The binder covered a surface of a Toprim domain-containing protein from Ferroacidibacillus organovorans, made up of parts of two helices and the loops and strands beside them. This surface mixed acidic side chains with histidines, methionines and an exposed proline. The binder, a 93-residue minibinder, laid two helices across it.

Target sequence: MRAVVIVEGKKDRERILPLLREDIDVLCTFGIPTHQRVMEIHARVQNDELFVFTDSDDVGKRIRGMLAEEFPEAIHLHTKREYDGVEHTPPEFLFQLFEKHEIAKT

Starting binder: GIVERLEAKFAFLQGEKLALKNKRIAAMSAMFQYQAQIDNGTSGESKEDLTAKKDAHKPEFAKLSGQIKAVAAKVRLTNAKIKLQKAIEKALQ

The predicted pose of the binder on its target:
């Protein structure tokens, strides 16, 4: 099943994209998403399986809450606070997380 | 066979999910448009009237959220059954 992973920014995307299956798309909110950005994400996601993978800090939690409301079907992925964001999360942790959800690179 | 029936169910549920998502997006867009009119003061309607029109969409938006969650769970369950059945059939080859 095709999937989309939503992250906050470009560096998060660059971190995770090599660890995902080639058919998995990664979209950025670019901070707190505007209405227009939410609509763009809806258009790209359509019926794909949807994952939200924002940071564990206060801004990341706020973005996650907005996305949870806008995409009630989304599956939520979490990094650990000690890693200081998705961008800095160890590749081994990311691979195990993605493998659990069947989105890891094969 | 079993896989074909499950795949037909998956496709049906995906169609239901997409239809619900489109209805919810339409309700969200309507509420956003009324809020923009309130904020800009560009409508000839009162703030109270525009707020009532915006709020009239809230029950449908909330109902659709629950329906999308429910159908998404059915999609995931059906997909898991497809994967399991394919693995069983491969093991019996």
């Amino acid at each position: 099943m095709r999937a989309v992973v939503i992250v906050e920014g470009k560096k998060d995307r660059e971190r995770i994209l090599p660890l995902l299956r080639e058919d998995i798309d990664v979209l950025c909110t670019f901070g707190i998403p505007t209405h227009q950005r939410v609509m763009e994400i809806h258009a790209r996601v359509q019926n794909d399986e949807l994952f939200v993978f924002t940071d564990s800090d206060d801004v990341g939690k706020r973005i996650r809450g907005m996305l949870a409301e806008e995409f009630p079907e989304a599956i939520h992925l979490h990094t650990k606070r000690e890693y200081d964001g998705v961008e800095h999360t160890p590749p081994e942790f990311l691979f195990q997380l993605f493998e659990k959800h069947e989105i890891a690179k094969t | 066979g079993i896989v074909e029936r499950l795949e037909a169910k998956f496709a049906f549920l995906q169609g239901e999910k997409l239809a619900l998502k489109n209805k919810r997006i339409a309700a969200m867009s309507a509420m956003f448009q009324y809020q923009a009119q309130i904020d800009n003061g560009t409508s000839g309607e009162s703030k109270e009237d525009l707020t009532a029109k915006k709020d009239a969409h809230k029950p449908e938006f909330a109902k659709l959220s629950g329906q999308i969650k429910a159908v998404a769970a059915k999609v995931r369950l059906t997909n898991a059954k497809i994967k399991l059945q394919k693995a069983i059939e491969k093991a019996l080859q």

All structures and outcomes here came from computational prediction, and no affinity was measured. Each mutant was compared with the parent, meaning the best design up to that point.

## Mutant 1: position 32

Versus the parent, the mutant changing phenylalanine 32 to glutamine was predicted to bind worse. Phe32, on the binder's first helix, had packed against the target's His35. Glutamine still touched that ring, although the binder's Lys69 lost contact with the target's Pro72. A polar amide probably made a poorer cover for the histidine than a hydrophobic side chain did.

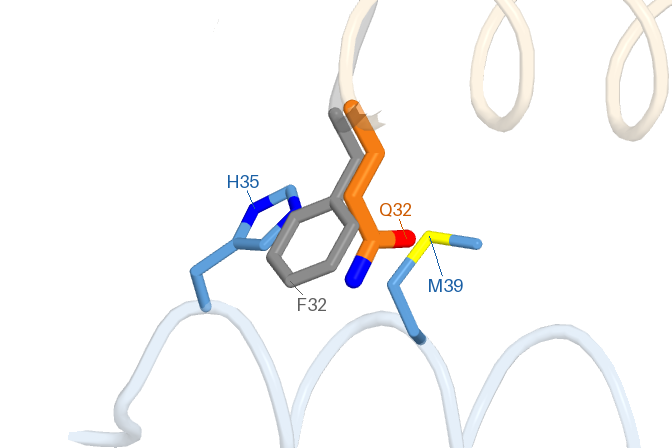
Phenylalanine 32 to glutamine near the target's His35 and Met39, with the old side chain in gray (overlaid on the new pose), the new one in orange and target residues in blue. Here and below, any dashes link polar atoms that lie close in one sampled model; a bond that most other predictions lack is treated as absent in the text.

## Mutant 2: position 76

With arginine 76 mutated to histidine, the binder's predicted affinity for the target fell. From the second helix, Arg76 had formed a salt bridge with the target's Glu49, packed against Glu49 and Ile75, and hydrogen-bonded to the backbone of Glu73. Histidine managed only a hydrogen bond to Glu49. Being shorter and mostly uncharged, it apparently could not replace arginine's reach and charge.

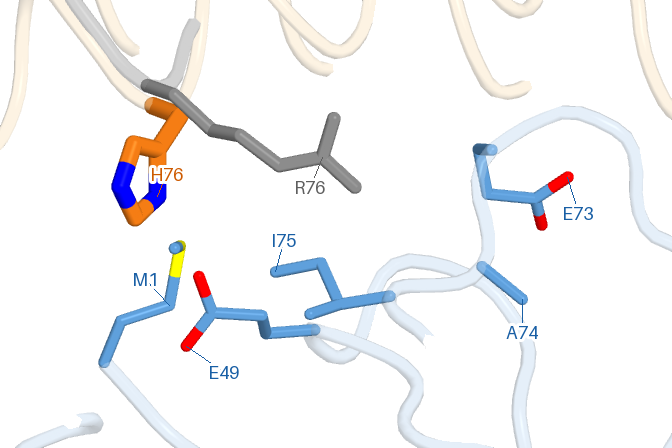
Arginine 76 to histidine, with the target's Glu49, Glu73 and Ile75.

## Mutant 3: position 18

For leucine 18 to isoleucine, the computed verdict on binding was essentially no change. Leu18, on the first helix, had rested against Asn47 in a target loop, and isoleucine touched both Asn47 and Gln46. Moving the branch of a hydrophobic side chain seemed to matter little beside these polar residues, and the parent was kept.

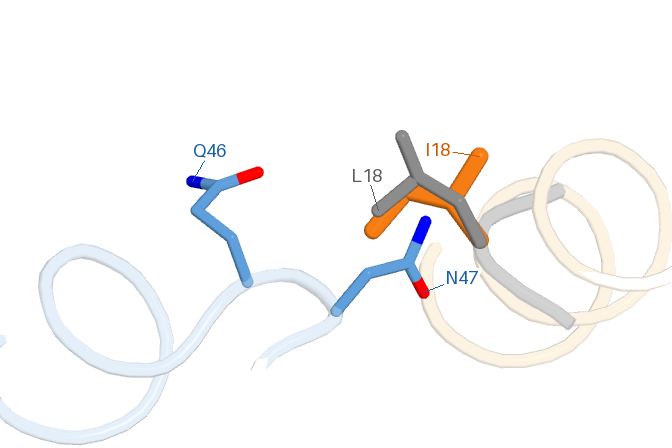
Leucine 18 to isoleucine, beside the target's Gln46 and Asn47.

## Mutant 4: position 28

With methionine 28 changed to histidine, the modelled complex seemed about as tightly bound as before. Met28, on the first helix, had packed against the target's His35 and Met39. Histidine instead lay against the target's Glu70 and hydrogen-bonded to it. Around the target's Asn47, the binder's Gln14 gained a hydrogen bond while Leu18 lost its contact. The new polar interactions may have just paid for the lost packing, and the mutation was not retained.

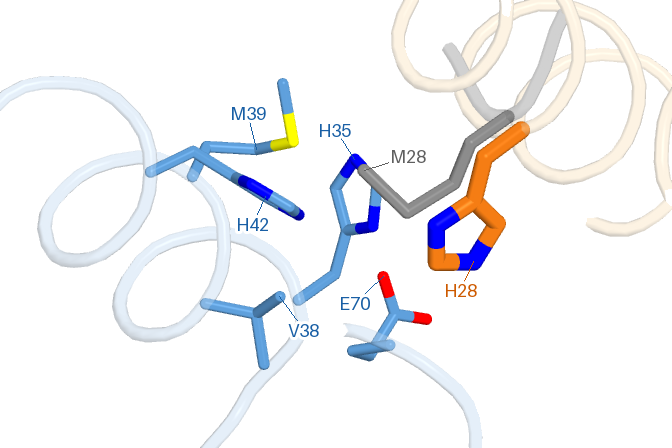
Methionine 28 to histidine, among the target's His35, Met39 and Glu70.

## Mutant 5: position 24

The arginine 24 to leucine mutant gained predicted affinity. Arg24, on the first helix, had hydrogen-bonded to the backbone of the target's Glu69 and Glu70 and packed against Pro72. Leucine kept only the proline contact, but other binder residues adjusted. Gln14 gained a hydrogen bond to the target's Asn47 backbone, Lys21 settled against Glu73, and Met28 left Met39 and reached Glu70.

Hydrogen bonds do not always repay the cost of stripping water from a charged group. Leucine plausibly covered the nonpolar proline ring without that cost, and the adjustments around it may also have helped. This mutant became the parent.

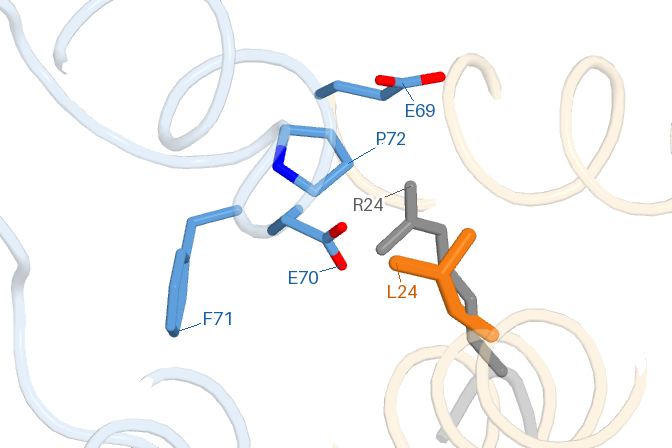
Arginine 24 to leucine, with the target's Glu69, Glu70 and Pro72.

## Mutant 6: position 18

Against the new parent, leucine 18 to phenylalanine was predicted to bind about equally well. Leu18 now only grazed the target's Gln46 and Asn47. The larger ring packed against Asn47, while the binder's Gln14 lost a hydrogen bond to that residue's backbone. As with isoleucine, reshaping this side chain brought no clear benefit, so leucine stayed.

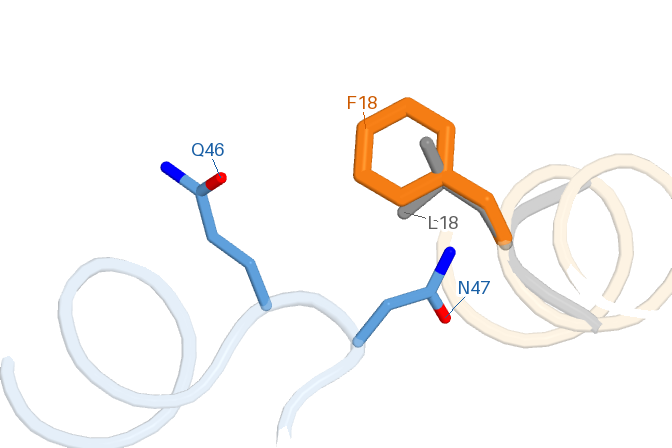
Leucine 18 to phenylalanine, next to the target's Gln46 and Asn47.

## Mutant 7: position 14

With glutamine 14 mutated to methionine, computed affinity stayed roughly where it was. Gln14, on the first helix, had packed against the target's Asn47 and made two hydrogen bonds to it, one through its own backbone and one through its side chain. Methionine preserved the packing and the backbone bond, and the binder's Met28 regained contact with the target's His35 and Met39. The glutamine amide appeared dispensable, but its replacement offered no advantage and was not kept.

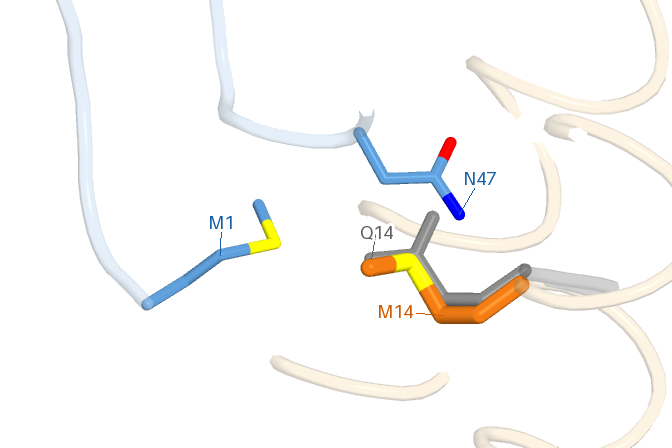
Glutamine 14 to methionine, with the target's Met1 and Asn47.

## Mutant 8: position 69

The predicted verdict for lysine 69 to valine in the binder was that binding held steady. Both side chains packed against the target's Pro72 from the second helix, which suggested that lysine had contributed through its hydrocarbon stem rather than its charge. The binder's Gln14 lost a hydrogen bond to the target's Asn47 and Lys21 lost its packing against Glu73, without evident cost. The parent remained unchanged.

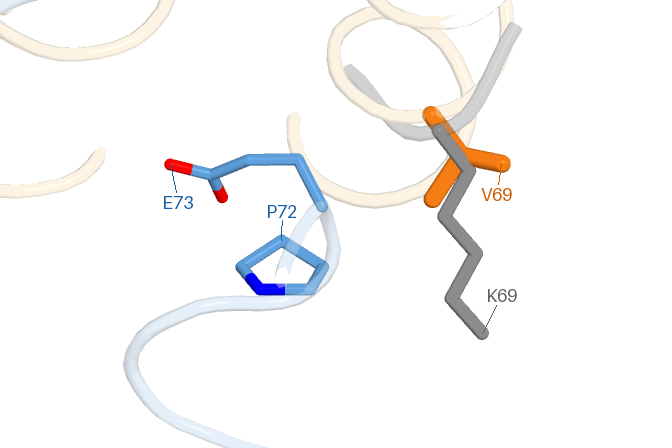
Lysine 69 to valine, beside the target's Pro72 and Glu73.

## Mutant 9: position 32

With phenylalanine 32 changed to leucine, the complex seemed just as tightly bound in the prediction. Leucine took over the packing against the target's His35. Set beside the loss with glutamine in the earlier parent, this suggested that the position needed hydrophobic character but not necessarily an aromatic ring. Phenylalanine stayed in place.

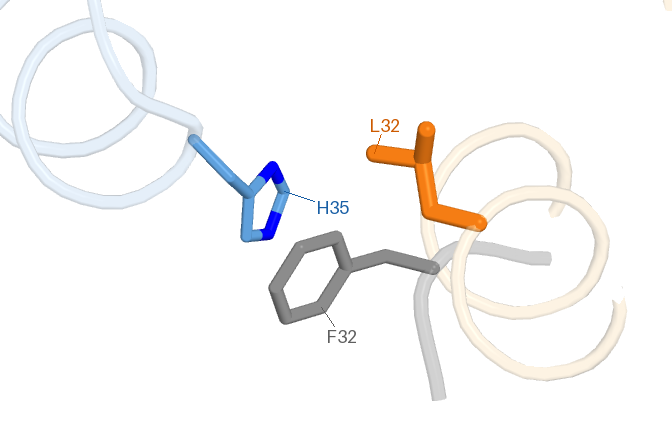
Leucine replacing phenylalanine 32 against the target's His35.

## Mutant 10: position 65

The serine 65 to methionine mutant lost a great deal of predicted affinity. Ser65, on the second helix, had sat against the target's Pro72. Methionine touched both Pro72 and Glu69, and the binder's Met28 picked up the target's His35, so the contacts alone did not explain the loss. One possibility was that a space suited to serine could not take a long side chain without straining the fit.

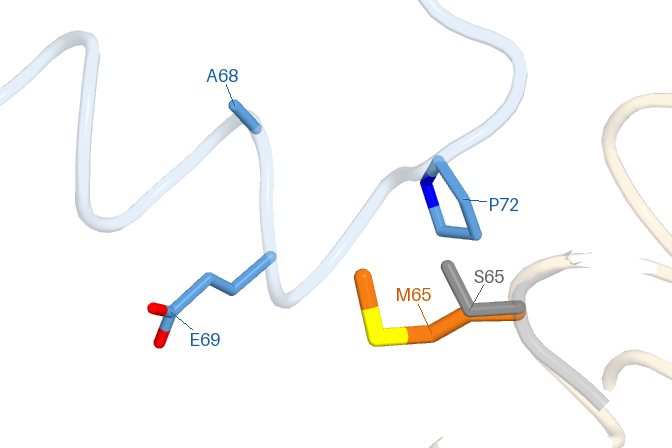
Serine 65 to methionine, with the target's Ala68, Glu69 and Pro72.

## Mutant 11: position 28

Relative to the parent, methionine 28 to arginine was predicted to bind better. Met28 had simply lain against the target's Glu70. Arginine kept that packing and added salt bridges to both Glu69 and Glu70. A long, positively charged side chain suited these adjacent carboxylates, which probably explained why it helped where histidine, bonding to Glu70 alone, had not. This mutant became the parent, carrying both Leu24 and Arg28.

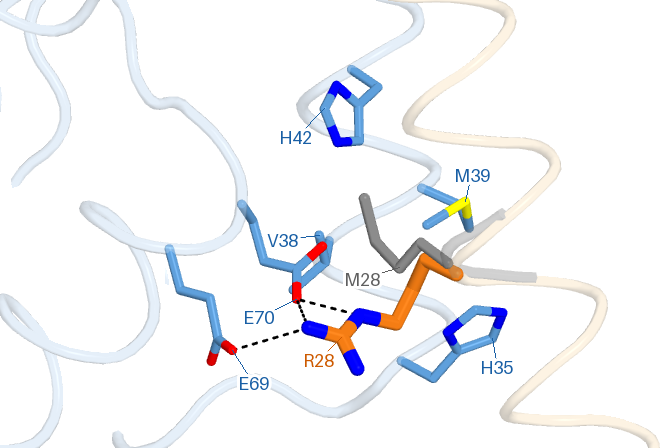
Methionine 28 to arginine, with the target's His35, Met39, Glu69 and Glu70.

## Mutant 12: position 24

With leucine 24 shortened to valine, predicted affinity dropped. Valine no longer reached the target's Pro72 and only brushed His42 and Glu70. Contacts shifted along the binder's first helix too. Leu18 gained packing and a hydrogen bond with the target's Asn47, while Lys17 lost its packing there. Lys21 gave up its hydrogen bond to Gln46 and its packing against Glu73, coming to rest against Gln46 instead. Hydrophobicity alone was evidently insufficient at position 24, where the side chain also seemed to need leucine's length.

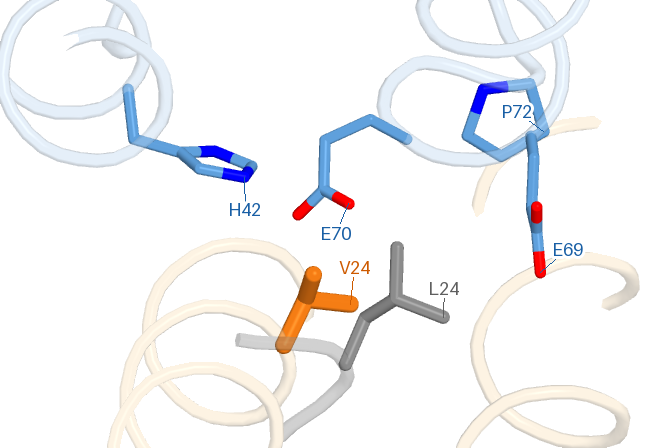
Leucine 24 to valine, among the target's His42, Glu70 and Pro72.

## Mutant 13: position 28

For arginine 28 to phenylalanine, the computed verdict was weaker binding. The ring packed broadly against the target's His35, Val38, Met39 and Glu70, but the salt bridges to Glu69 and Glu70 were gone. A salt bridge regained between the binder's Arg76 and the target's Glu49 did not make up the difference. Together with the methionine and histidine results, this pointed to positive charge as more valuable here than wider packing.

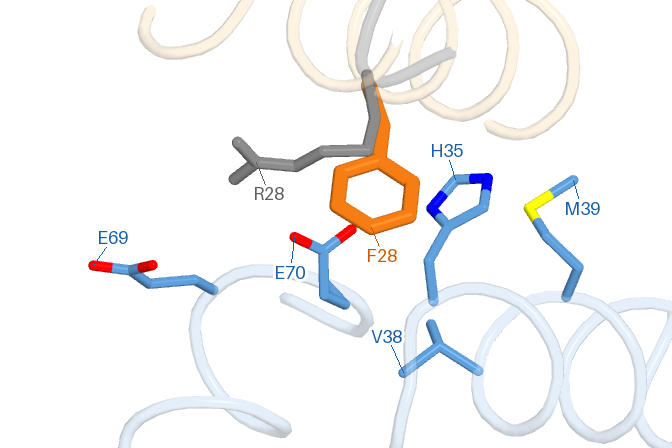
Arginine 28 to phenylalanine, with the target's His35, Val38, Met39, Glu69 and Glu70.

## Mutant 14: position 14

With glutamine 14 changed to leucine, the modelled complex seemed about as tightly bound as the parent's. Like methionine earlier, leucine lost the side-chain hydrogen bond to the target's Asn47 but kept the packing and the bond made by the binder's backbone. An exposed amide can bond to water instead, which may be why its loss cost so little. Glutamine was retained.

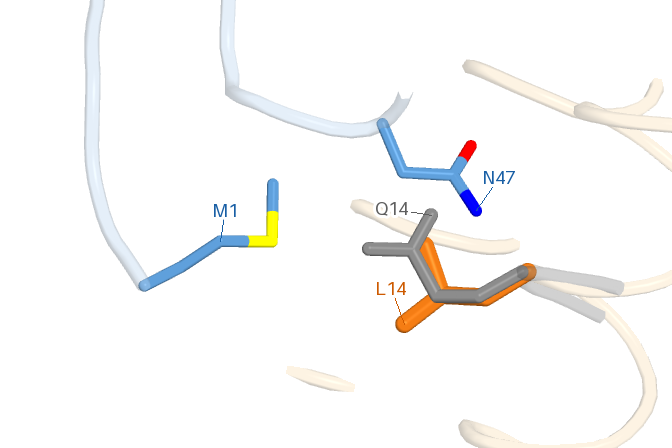
Glutamine 14 to leucine, near the target's Met1 and Asn47.

## Mutant 15: position 61

The phenylalanine 61 to tyrosine mutant roughly kept its predicted affinity. Phe61, on the second helix, had packed against the target's Glu69. Tyrosine instead hydrogen-bonded to the Glu69 backbone and to Glu70, and the binder's Leu18 gained contact with the target's Asn47. The new bonds may only have offset the lost packing and the cost of taking a hydroxyl out of water. The mutation was not carried forward.

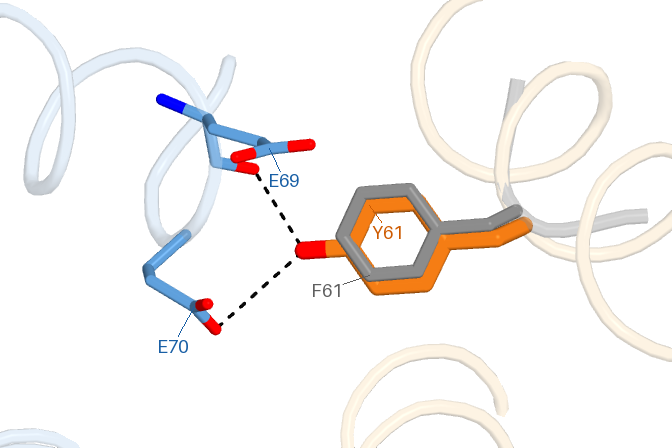
Phenylalanine 61 to tyrosine, beside the target's Glu69 and Glu70.

## Mutant 16: position 14

Versus the parent that now carried Arg28, glutamine 14 to methionine was predicted to bind about equally well. Methionine again kept the packing and backbone hydrogen bond with the target's Asn47 while losing the side-chain bond, and this time it also reached Met1. The binder's Leu18 gained contact with Asn47, and Ile25 lost contact with the target's Met39. Position 14 had thus seemed tolerant in both parents, and glutamine stayed.

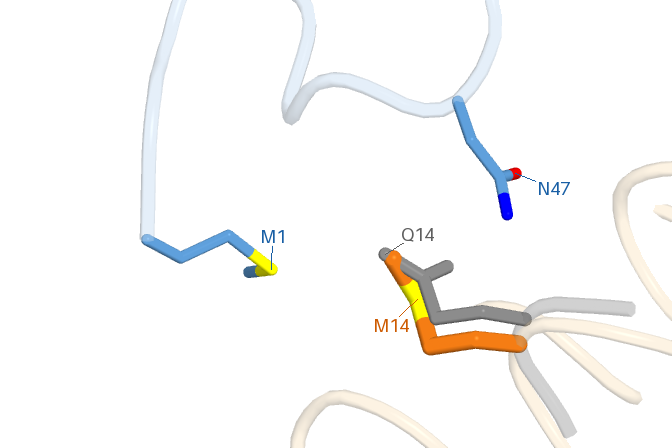
Glutamine 14 to methionine in the Arg28 parent, with the target's Met1 and Asn47.

## What the predictions favored

The best design was mutant 11, which combined arginine 24 to leucine with methionine 28 to arginine. It was predicted to bind better than the starting design, and its interface was modelled with confidence.

Final binder: GIVERLEAKFAFLQGEKLALKNKLIAARSAMFQYQAQIDNGTSGESKEDLTAKKDAHKPEFAKLSGQIKAVAAKVRLTNAKIKLQKAIEKALQ

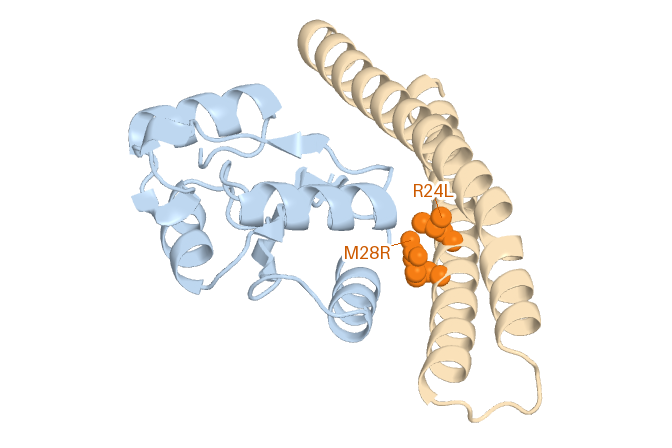
The final complex, with the target in pale blue, the binder in pale orange and the mutated side chains, Leu24 and Arg28, as orange spheres.

The predictions favored a binder built around the target's stretch from Glu69 to Glu73. The acidic pair Glu69 and Glu70 was best met by a long, positive side chain at binder position 28. The neighboring Pro72 suited a hydrophobic residue at position 24 with enough length to reach it, alongside a small serine at 65. The target's His35 favored a hydrophobic partner at position 32, either phenylalanine or leucine. Arginine was preferred to histidine at 76, although its contacts came and went and were absent from the final model.

Other binder residues supported the interface but were never mutated. Lys21 and Lys83 formed salt bridges with the target's Glu73 and Glu102, Phe10 covered Met1, Ile25 lay against Met39 and His42, and Ile68 against Pro72 and Glu73. Binder positions 14, 18, 61 and 69 tolerated the replacements tried without gaining from them.

The predictions argued against arginine or the short valine at 24, trading the charge at 28 for an aromatic ring, a polar amide at 32 and, most strongly, a bulky residue such as methionine at 65.